Engineer: The target is a TNase-like domain-containing protein: MFRFNAQLVRVVDGDTIDADIELGFSVFMRDRIRLMGIDTPESRTRNLQEKSWGLAAKHRLIELLAETNGEFTLVTEDMEKGKFGRVLGTIEINGKDANQTLIEENLAIPYEGGNKDESRTKFGVMELWNTDYENPQEHEDDHEHGDENPEAHIDWHEH

The starting design is a 76-residue minibinder: QQPDSVFEEFLDFAGPEFRELFIALLLRLIEEEEEEEEYEDGDEEELPAYTEEDKQILARFNEIRKEFIERRRAAQ

Backbone model:
């Protein structure tokens, strides 16, 4: 477990920020941080339903970080970037876990990876955050009147 | 009967005045985000430049959503 002093550059989303991470000896690394262990709705989307809840999470994270003028402690298990080139960590502000604060305020849910829809259903937020309006189901097949084309798009296991 | 979505149910709960302000804010932000992608200028490096009115709308949204969630949970 590693701890770094950091300075906020910008809040990208309710679960993603850019920050200058102090590595020691006046050396800083600017990087994108994914808030570990949580999932929030997307705030940059055309889907109004998801956007509204995503903006709430994003705005709240901005408020939390504003209390310390963007200063925080990054807590991470390593500085290696995940699959998407982001550092995974917990944002600590004056000894308080901001990742957990978002969960406690119903702006995020616990998330350890895997299928997001399954996680969101488990925590009862699927209908609240639902993004079905912009579901891209039509770009793989063009059957709208029936089941004509089969293959990789068959999902016969939903019950 | 039933609303078309949980979002419509929320907007009905929030009332017509807030609905108008909030939808207008969401649509404006979408337009700005689409313009940002087109130009890729440096103004996006700063946090979204929320006006004081925007902040008030978002703060009000946070108040209303908490009550909405609580009522839905109690009604289930």
């Amino acid at each position: 477990m590693f701890r770094f002093n950091a300075q906020l550059v910008r809040v990208v989303d309710g679960d993603t920020i850019d920050a200058d991470i102090e590595l020691g000896f006046s050396v800083f690394m600017r990087d994108r941080i994914r808030l570990m262990g949580i999932d929030t709705p997307e705030s940059r989307t055309r889907n109004l339903q998801e956007k509204s809840w995503g903006l709430a999470a994003k705005h709240r994270l901005i408020e939390l970080l504003a209390e310390t003028n963007g200063e925080f402690t990054l807590v991470t298990e390593d500085m290696e970037k995940g699959k998407f080139g982001r550092v995974l960590g917990t944002i600590e502000i004056n000894g308080k876990d901001a990742n957990q604060t978002l969960i406690e305020e119903n702006l995020a849910i616990p998330y350890e990876g895997g299928n997001k829809d399954e996680s969101r259903t488990k925590f009862g937020v699927m209908e609240l955050w639902n993004t079905d309006y912009e579901n891209p189901q039509e770009h793989e097949d063009d059957h709208e009147h029936g089941d004509e084309n089969p293959e990789a798009h068959i999902d016969w296991h939903e019950h | 009967q039933q609303p078309d979505s949980v979002f419509e149910e929320f907007l009905d709960f929030a009332g017509p005045e807030f609905r108008e302000l909030f939808i207008a804010l969401l649509l404006r932000l979408i337009e700005e985000e689409e313009e940002e992608e087109e130009y890729e200028d440096g103004d996006e490096e700063e946090l979204p430049a929320y006006t004081e009115e925007d902040k008030q709308i978002l703060a009000r949204f946070n108040e209303i959503r908490k009550e909405f969630i609580e009522r839905r949970r109690a009604a289930q």

Where do they meet?

Analyst: Mainly along the target's helix from Leu48 to Glu63. Beside it are a loop carrying Arg44 and Arg46, a patch from Glu105 to Leu107, and Glu127 and Leu128. All structures and effects here come from a prediction model, so real binding may differ.

Engineer: Take the binder's Leu29 to Met and Leu58 to Asn. They rest on target Leu55 and His59, respectively. Is predicted binding better, or not?

Analyst: Not. It's worse. Met29 still meets Leu55, but Asn58 hardly reaches His59, which gains a hydrogen bond from binder Tyr50. Lost nonpolar contact at 58 may be the cost.

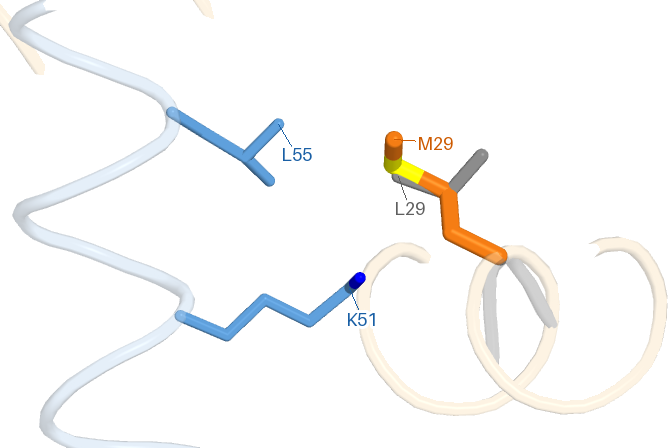
Leu29 to Met near Lys51 and Leu55, with the old side chain gray, the new one orange and target residues blue. In every panel, a dashed line is a polar contact in that particular model; a bond that most other predictions lack is treated as absent in the text.

Engineer: Would you keep or drop Arg65 to Phe with Arg73 to Ser? Arg65 lies against target Trp53 and Leu107 and hydrogen-bonds to Glu105's backbone. Arg73 hydrogen-bonds to Asn106.

Analyst: Drop it; predicted binding suffers badly. Phe65 retains the packing, but both hydrogen bonds go, and binder Ile69 leaves Trp53. New contacts from binder Phe10 and Asn62 apparently cannot compensate.

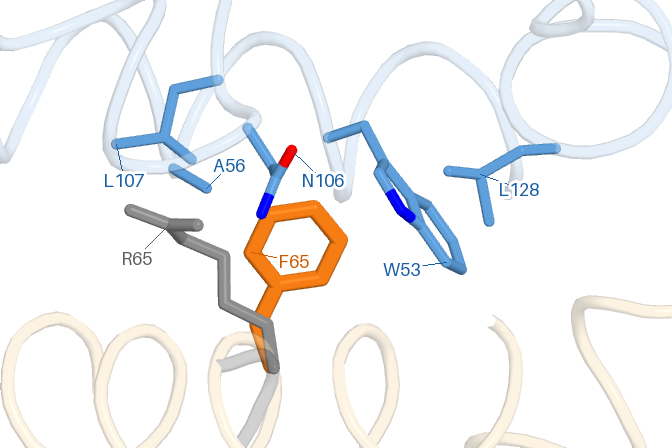
Arg65 to Phe beside target Trp53, Asn106 and Leu107.

Engineer: Try Ile23 to Glu, Leu29 to His and Phe61 to Val. Ile23 grazes target Leu48, Leu29 touches Leu55, and Phe61 covers Ser52, Trp53 and Ala56. Is this mutant expected to bind worse?

Analyst: Yes, much worse. Glu23 and Val61 have no lasting contact, and His29 only brushes Lys51 and Leu55. Smaller or more polar side chains probably leave the target helix poorly covered.

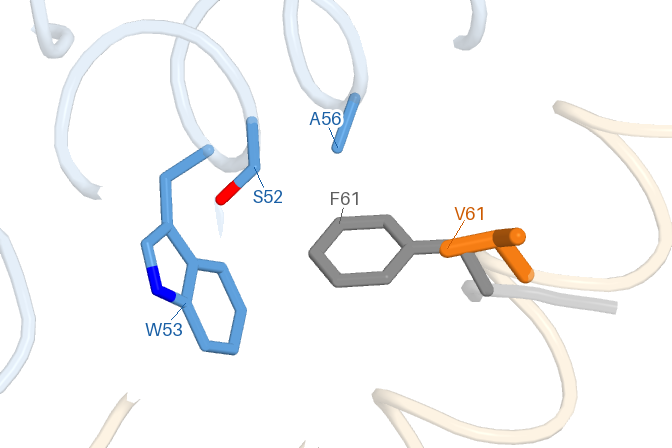
Phe61 to Val opposite target Ser52, Trp53 and Ala56.

Engineer: Next come Asp43 to Glu, Glu45 to Gly and Arg65 to Met. Asp43 has no regular partner, Glu45 skims target Arg10, and Arg65 holds Trp53, Leu107 and Glu105. Does the prediction improve, or not?

Analyst: It gets worse. Glu43 stays free, Gly45's backbone hydrogen-bonds to Arg10, and Met65 contacts Trp53, Ala56 and Leu107. Methionine cannot give Glu105 a side-chain hydrogen bond, which may outweigh the added packing.

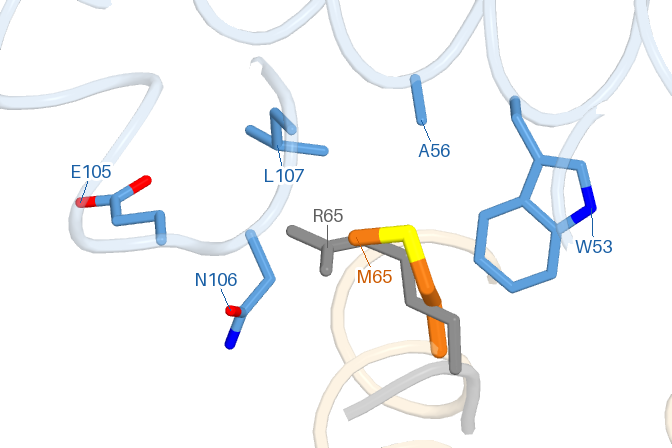
Arg65 to Met near target Trp53, Ala56, Glu105 and Leu107.

Engineer: Now Ile30 to Val, Phe61 to Ile and Ile69 to His. Ile30 sits against target Arg46 and Lys51, Phe61 against Ser52, Trp53 and Ala56, and Ile69 against Trp53 and Asn106. Keep or drop?

Analyst: Drop it; expected binding falls sharply. The model cannot place the binder reliably, so there are no new contacts to read. Disturbing packing in both helices at once is a plausible cause.

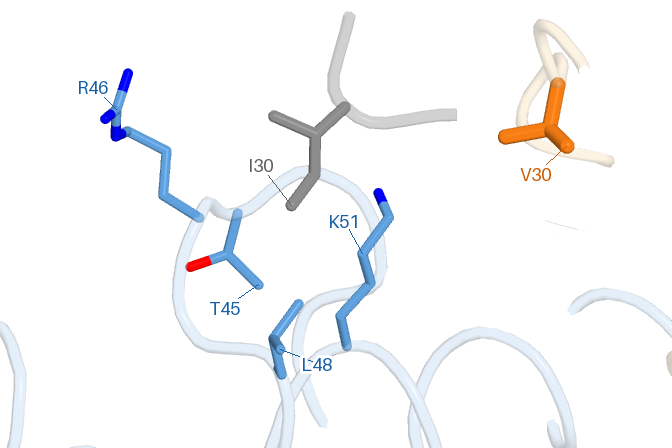
Ile30 to Val, overlaid on the earlier pose, near target Arg46 and Lys51.

Engineer: What about Phe7 to Met, Ala14 to Leu and Glu35 to Arg? Only Phe7 engages the target, at Leu48, Gln49 and Ser52. Is predicted binding going to be worse?

Analyst: No, about equal, and the incumbent stays. Met7 keeps Leu48 and Gln49, while Leu14 and Arg35 make no stable contact. The binder shifts, trading some packing: its Phe10 gains Trp53 as Phe61 loses it, for example. The changes seem to cancel.

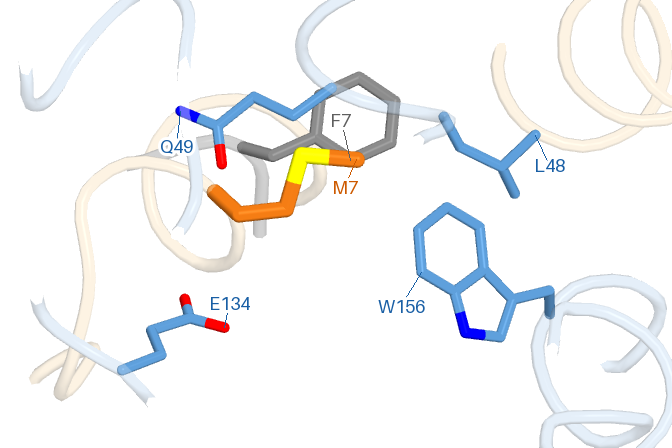
Phe7 to Met beside target Leu48 and Gln49.

Engineer: Consider Tyr50 to Phe and Arg72 to Tyr. Tyr50 lightly touches target Leu55, Lys58 and His59, and Arg72 forms a salt bridge with Glu127. Is binding predicted to be better, or not?

Analyst: Better, yes, and this becomes the incumbent. Phe50 brushes Leu55, His59 and Ile62, and Tyr72 hydrogen-bonds to Glu127. Removing the hydroxyl at 50 may suit those nonpolar neighbors, while tyrosine at 72 preserves a polar link. Neither swap can be credited alone.

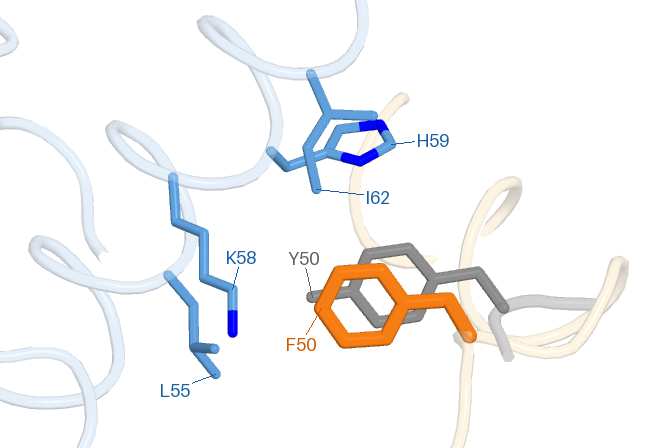
Tyr50 to Phe among target Leu55, Lys58, His59 and Ile62.

Engineer: On that incumbent, take Phe10 to Leu, Ala49 to Pro and Asn62 to Leu. The first two have no settled contact, and Asn62 just reaches target Ala56 and Leu107. Would you keep it or drop it?

Analyst: Keep it; predicted binding improves, making it the new incumbent. Leu10 meets Trp53, and Leu62 nestles against Ala56, Arg60 and Leu107. The binder shifts, with Tyr72 gaining Leu128 and Phe61 leaving Trp53. Better nonpolar coverage probably helps, though Pro49, still away from the target, could contribute by stiffening its loop.

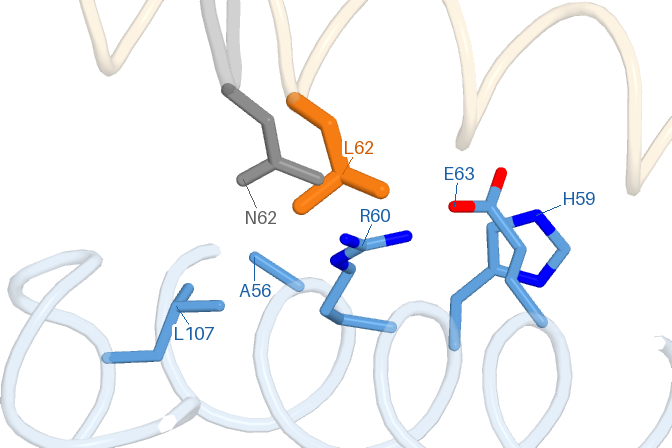
Asn62 to Leu near target Ala56, Arg60 and Leu107.

Engineer: From there, Ile30 to Val, Glu46 to Gly and Leu47 to Gly. Ile30 contacts target Arg46 and Lys51, Glu46 is unpaired, and Leu47 grazes Arg44. Is the mutant expected to bind worse?

Analyst: Yes, far worse, with no dependable placement. Valine shortens a packing side chain and adjacent glycines may loosen the loop, so either could be responsible.

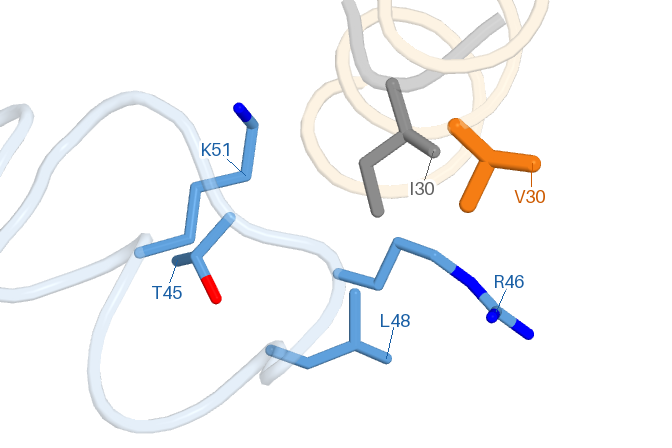
Ile30 to Val on the earlier pose, with target Arg46, Leu48 and Lys51.

Engineer: Then Glu45 to Gly, Ala59 to Ser and Lys66 to Gln. Glu45 now forms a salt bridge with target Arg44, Ala59 skims His59 and Glu63, and Lys66 has no partner. Is predicted binding better, or not?

Analyst: Not. It's much worse, and the binding position is uncertain. Glycine removes the charge that paired with Arg44, and serine may weaken the binder's helix, but those are guesses.

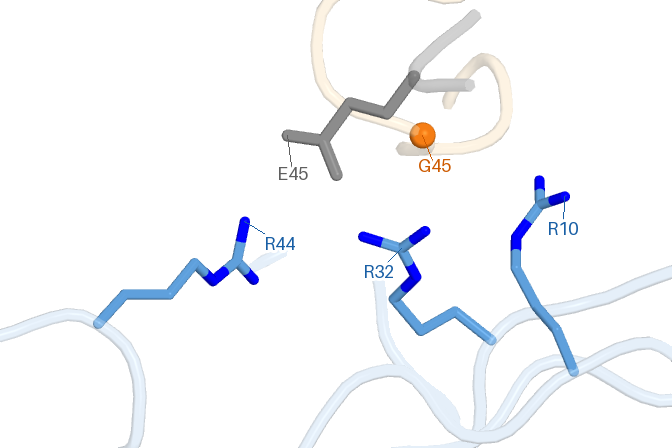
Glu45 to Gly near target Arg10, Arg32 and Arg44.

Engineer: Suppose we combine Ile30 to Val, Leu47 to Gly and Ala59 to Ser. Ile30 leans on target Arg46 and Lys51, while the others make glancing contacts, Leu47 with Arg44 and Ala59 with His59 and Glu63. Keep or drop?

Analyst: Drop it; modelled binding suffers greatly, and no trustworthy arrangement emerges. Each mutant with Val30 has fared this way, suggesting isoleucine's extra reach matters, although that swap never comes alone.

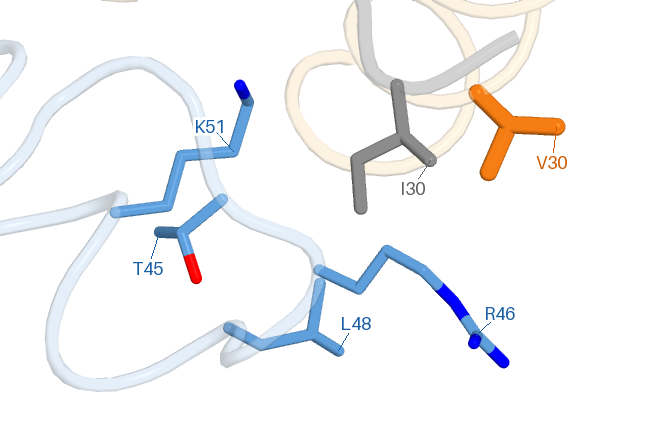
Ile30 to Val, superimposed on the earlier pose, by target Thr45, Arg46 and Lys51.

Engineer: How about Glu46 to Gly, Arg65 to Met and Lys66 to Gln? Of these, only Arg65 holds the target, through Trp53, Leu107 and Glu105's backbone. Will predicted binding be worse?

Analyst: Yes, by a wide margin, and the model finds no convincing fit. Losing the arginine's hydrogen bond is a candidate, but Met65 did less harm in the earlier mutant, so context probably matters too.

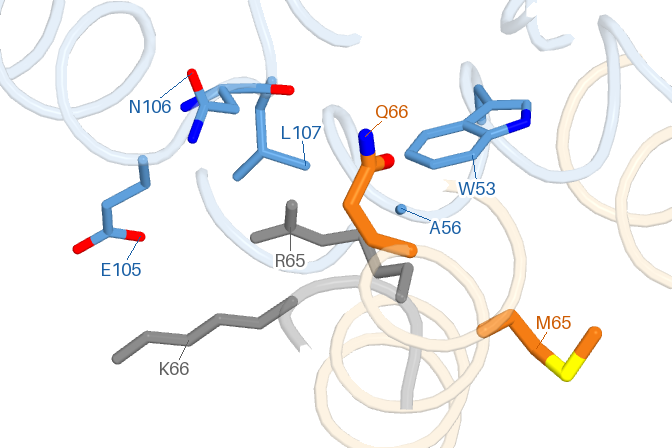
Arg65 to Met and Lys66 to Gln on the earlier pose, near target Trp53, Glu105 and Leu107.

Engineer: Take Leu58 to Glu and Tyr72 back to Arg. Leu58 rests on target His59, and Tyr72 hydrogen-bonds to Glu127 and touches Leu128. Is expected binding better, or not?

Analyst: Not. It's far worse, without a reliable pose. The starting design docked with Arg72, so I suspect the charge placed at 58, a nonpolar packing position, though losing the tyrosine may add to it.

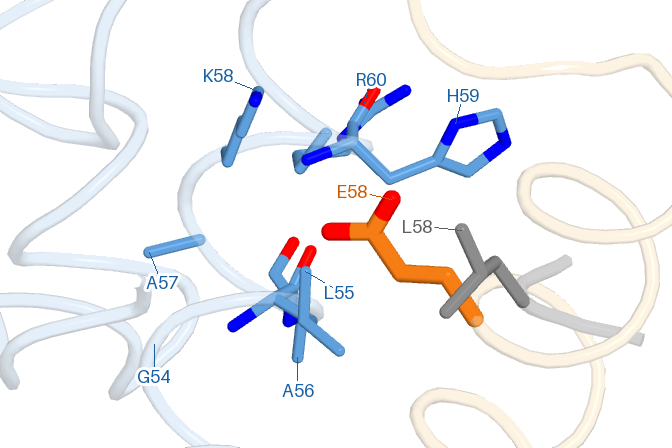
Leu58 to Glu on the earlier pose, facing target Leu55, Ala56 and His59.

Engineer: Now Asp4 to Gly, Glu37 to Met and Leu58 to Phe. Asp4 is free, Glu37 forms a salt bridge with target Arg44, and Leu58 meets His59. Keep it or drop it?

Analyst: Drop it; predicted binding suffers heavily. Gly4 stays free and Met37 loses Arg44. Phe58 spreads over Leu55, Ala56 and His59, but the binder shifts: its Leu29 leaves Leu55, Phe50 leaves Ile62 and Lys55 leaves His59. The larger ring may crowd out its neighbors, on top of the lost salt bridge.

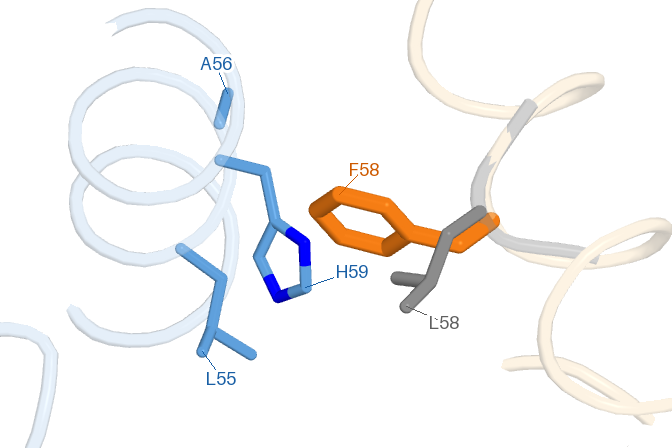
Leu58 to Phe against target Leu55, Ala56 and His59.

Engineer: Try Glu34 to Ala, Leu62 to Met and Arg65 to Gln. Glu34 pairs with target Arg46, Leu62 touches Ala56, Arg60 and Leu107, and Arg65 holds Trp53, Leu107 and Glu105. Is this mutant predicted to bind worse?

Analyst: Yes, worse. The binder moves, Ala34 loses the salt bridge, Met62 keeps Ala56 and Arg60, and Gln65 keeps only Trp53. Releasing Leu107 and both polar links likely explains the decline.

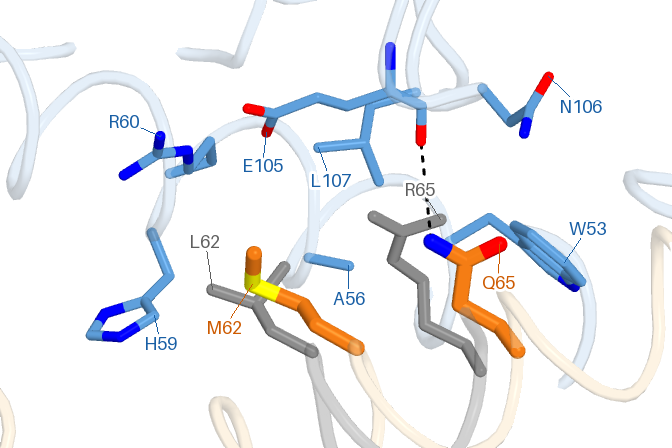
Leu62 to Met and Arg65 to Gln near target Trp53, Ala56, Arg60 and Leu107.

Engineer: What of Glu20 to Arg, Ile23 to Met and Arg65 to Lys? The first two have no consistent target contact, while Arg65 has Trp53, Leu107 and Glu105. Better in the prediction, or not?

Analyst: Not. It's much worse, and the binder has no clear placement. Lysine keeps the charge but lacks arginine's flat, hydrogen-bonding tip, which may matter here. The other swaps could also disturb the fold.

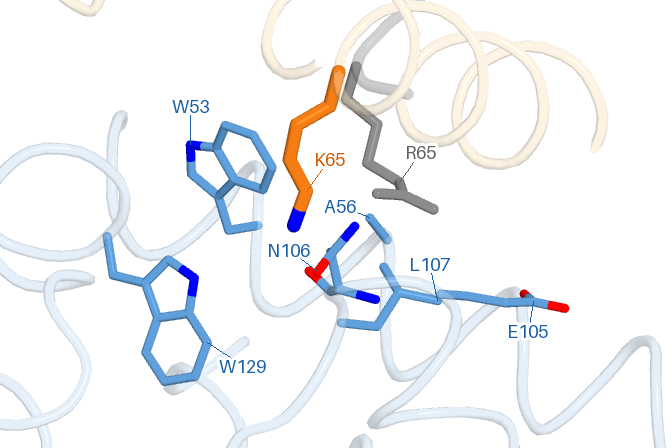
Arg65 to Lys on the earlier pose, by target Trp53, Glu105 and Leu107.

Engineer: And Arg65 to Met with just Lys66 to Gln? Arg65 has those same partners and Lys66 has none. Would you keep or drop it?

Analyst: Drop it; expected binding is far worse, again with no credible pose. This pair is damaging even without Glu46 to Gly. The lost link to Glu105 is a likely contributor, but Gln66 also appears only in mutants that fare badly.

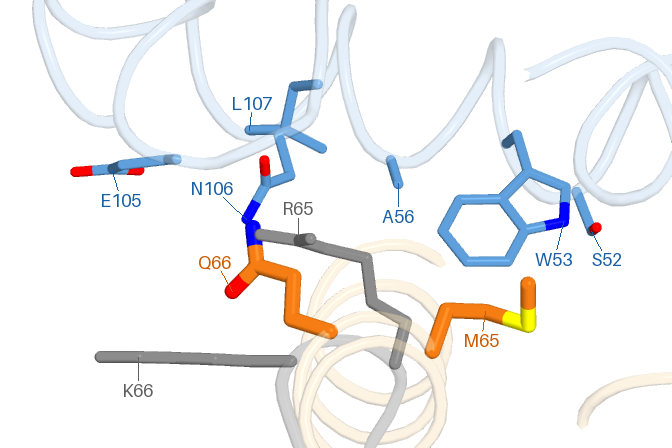
Arg65 to Met and Lys66 to Gln, overlaid on the earlier pose, beside target Trp53, Glu105, Asn106 and Leu107.

Engineer: Which design comes out best?

Analyst: The incumbent carrying Phe10 to Leu, Ala49 to Pro, Tyr50 to Phe, Asn62 to Leu and Arg72 to Tyr. It is predicted to bind far better than the start, with a confidently modelled interface: QQPDSVFEELLDFAGPEFRELFIALLLRLIEEEEEEEEYEDGDEEELPPFTEEDKQILARFLEIRKEFIERYRAAQ

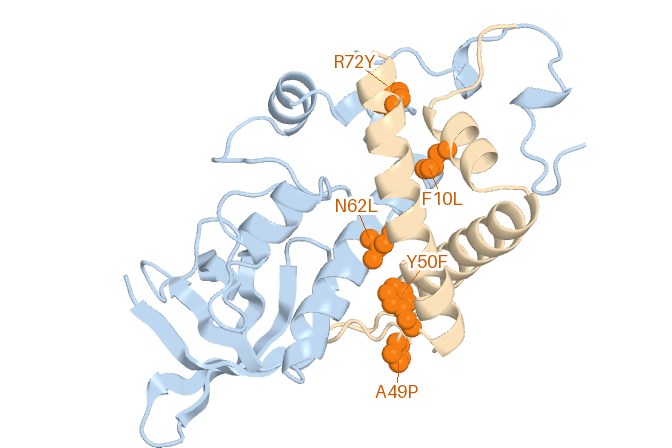
The final complex, with the target pale blue, the binder pale orange and the changed side chains as orange spheres.

Engineer: So what does this target want from a binder?

Analyst: The predictions favor close nonpolar coverage of its helix. Binder Phe7, Leu26 and Ile30 cover the stretch from Arg46 to Ser52, Leu10 and Ile69 meet Trp53, and Leu29, Phe50, Leu58, Phe61 and Leu62 cover Ser52 to Ile62.

Around that, they favor binder glutamates at 33, 34, 36, 37 and 45, facing target Arg44, Arg46 and Lys51. They also favor Arg65, which combines packing with a hydrogen bond to Glu105's backbone, Arg73 for Asn106, and Tyr72 for Glu127 and Leu128.

They disfavor replacing Arg65, shrinking Ile30 or Phe61, putting polar or bulkier residues at 58, removing those glutamates and adding loop glycines. Since the swaps all come in groups, each single-position lesson remains an inference.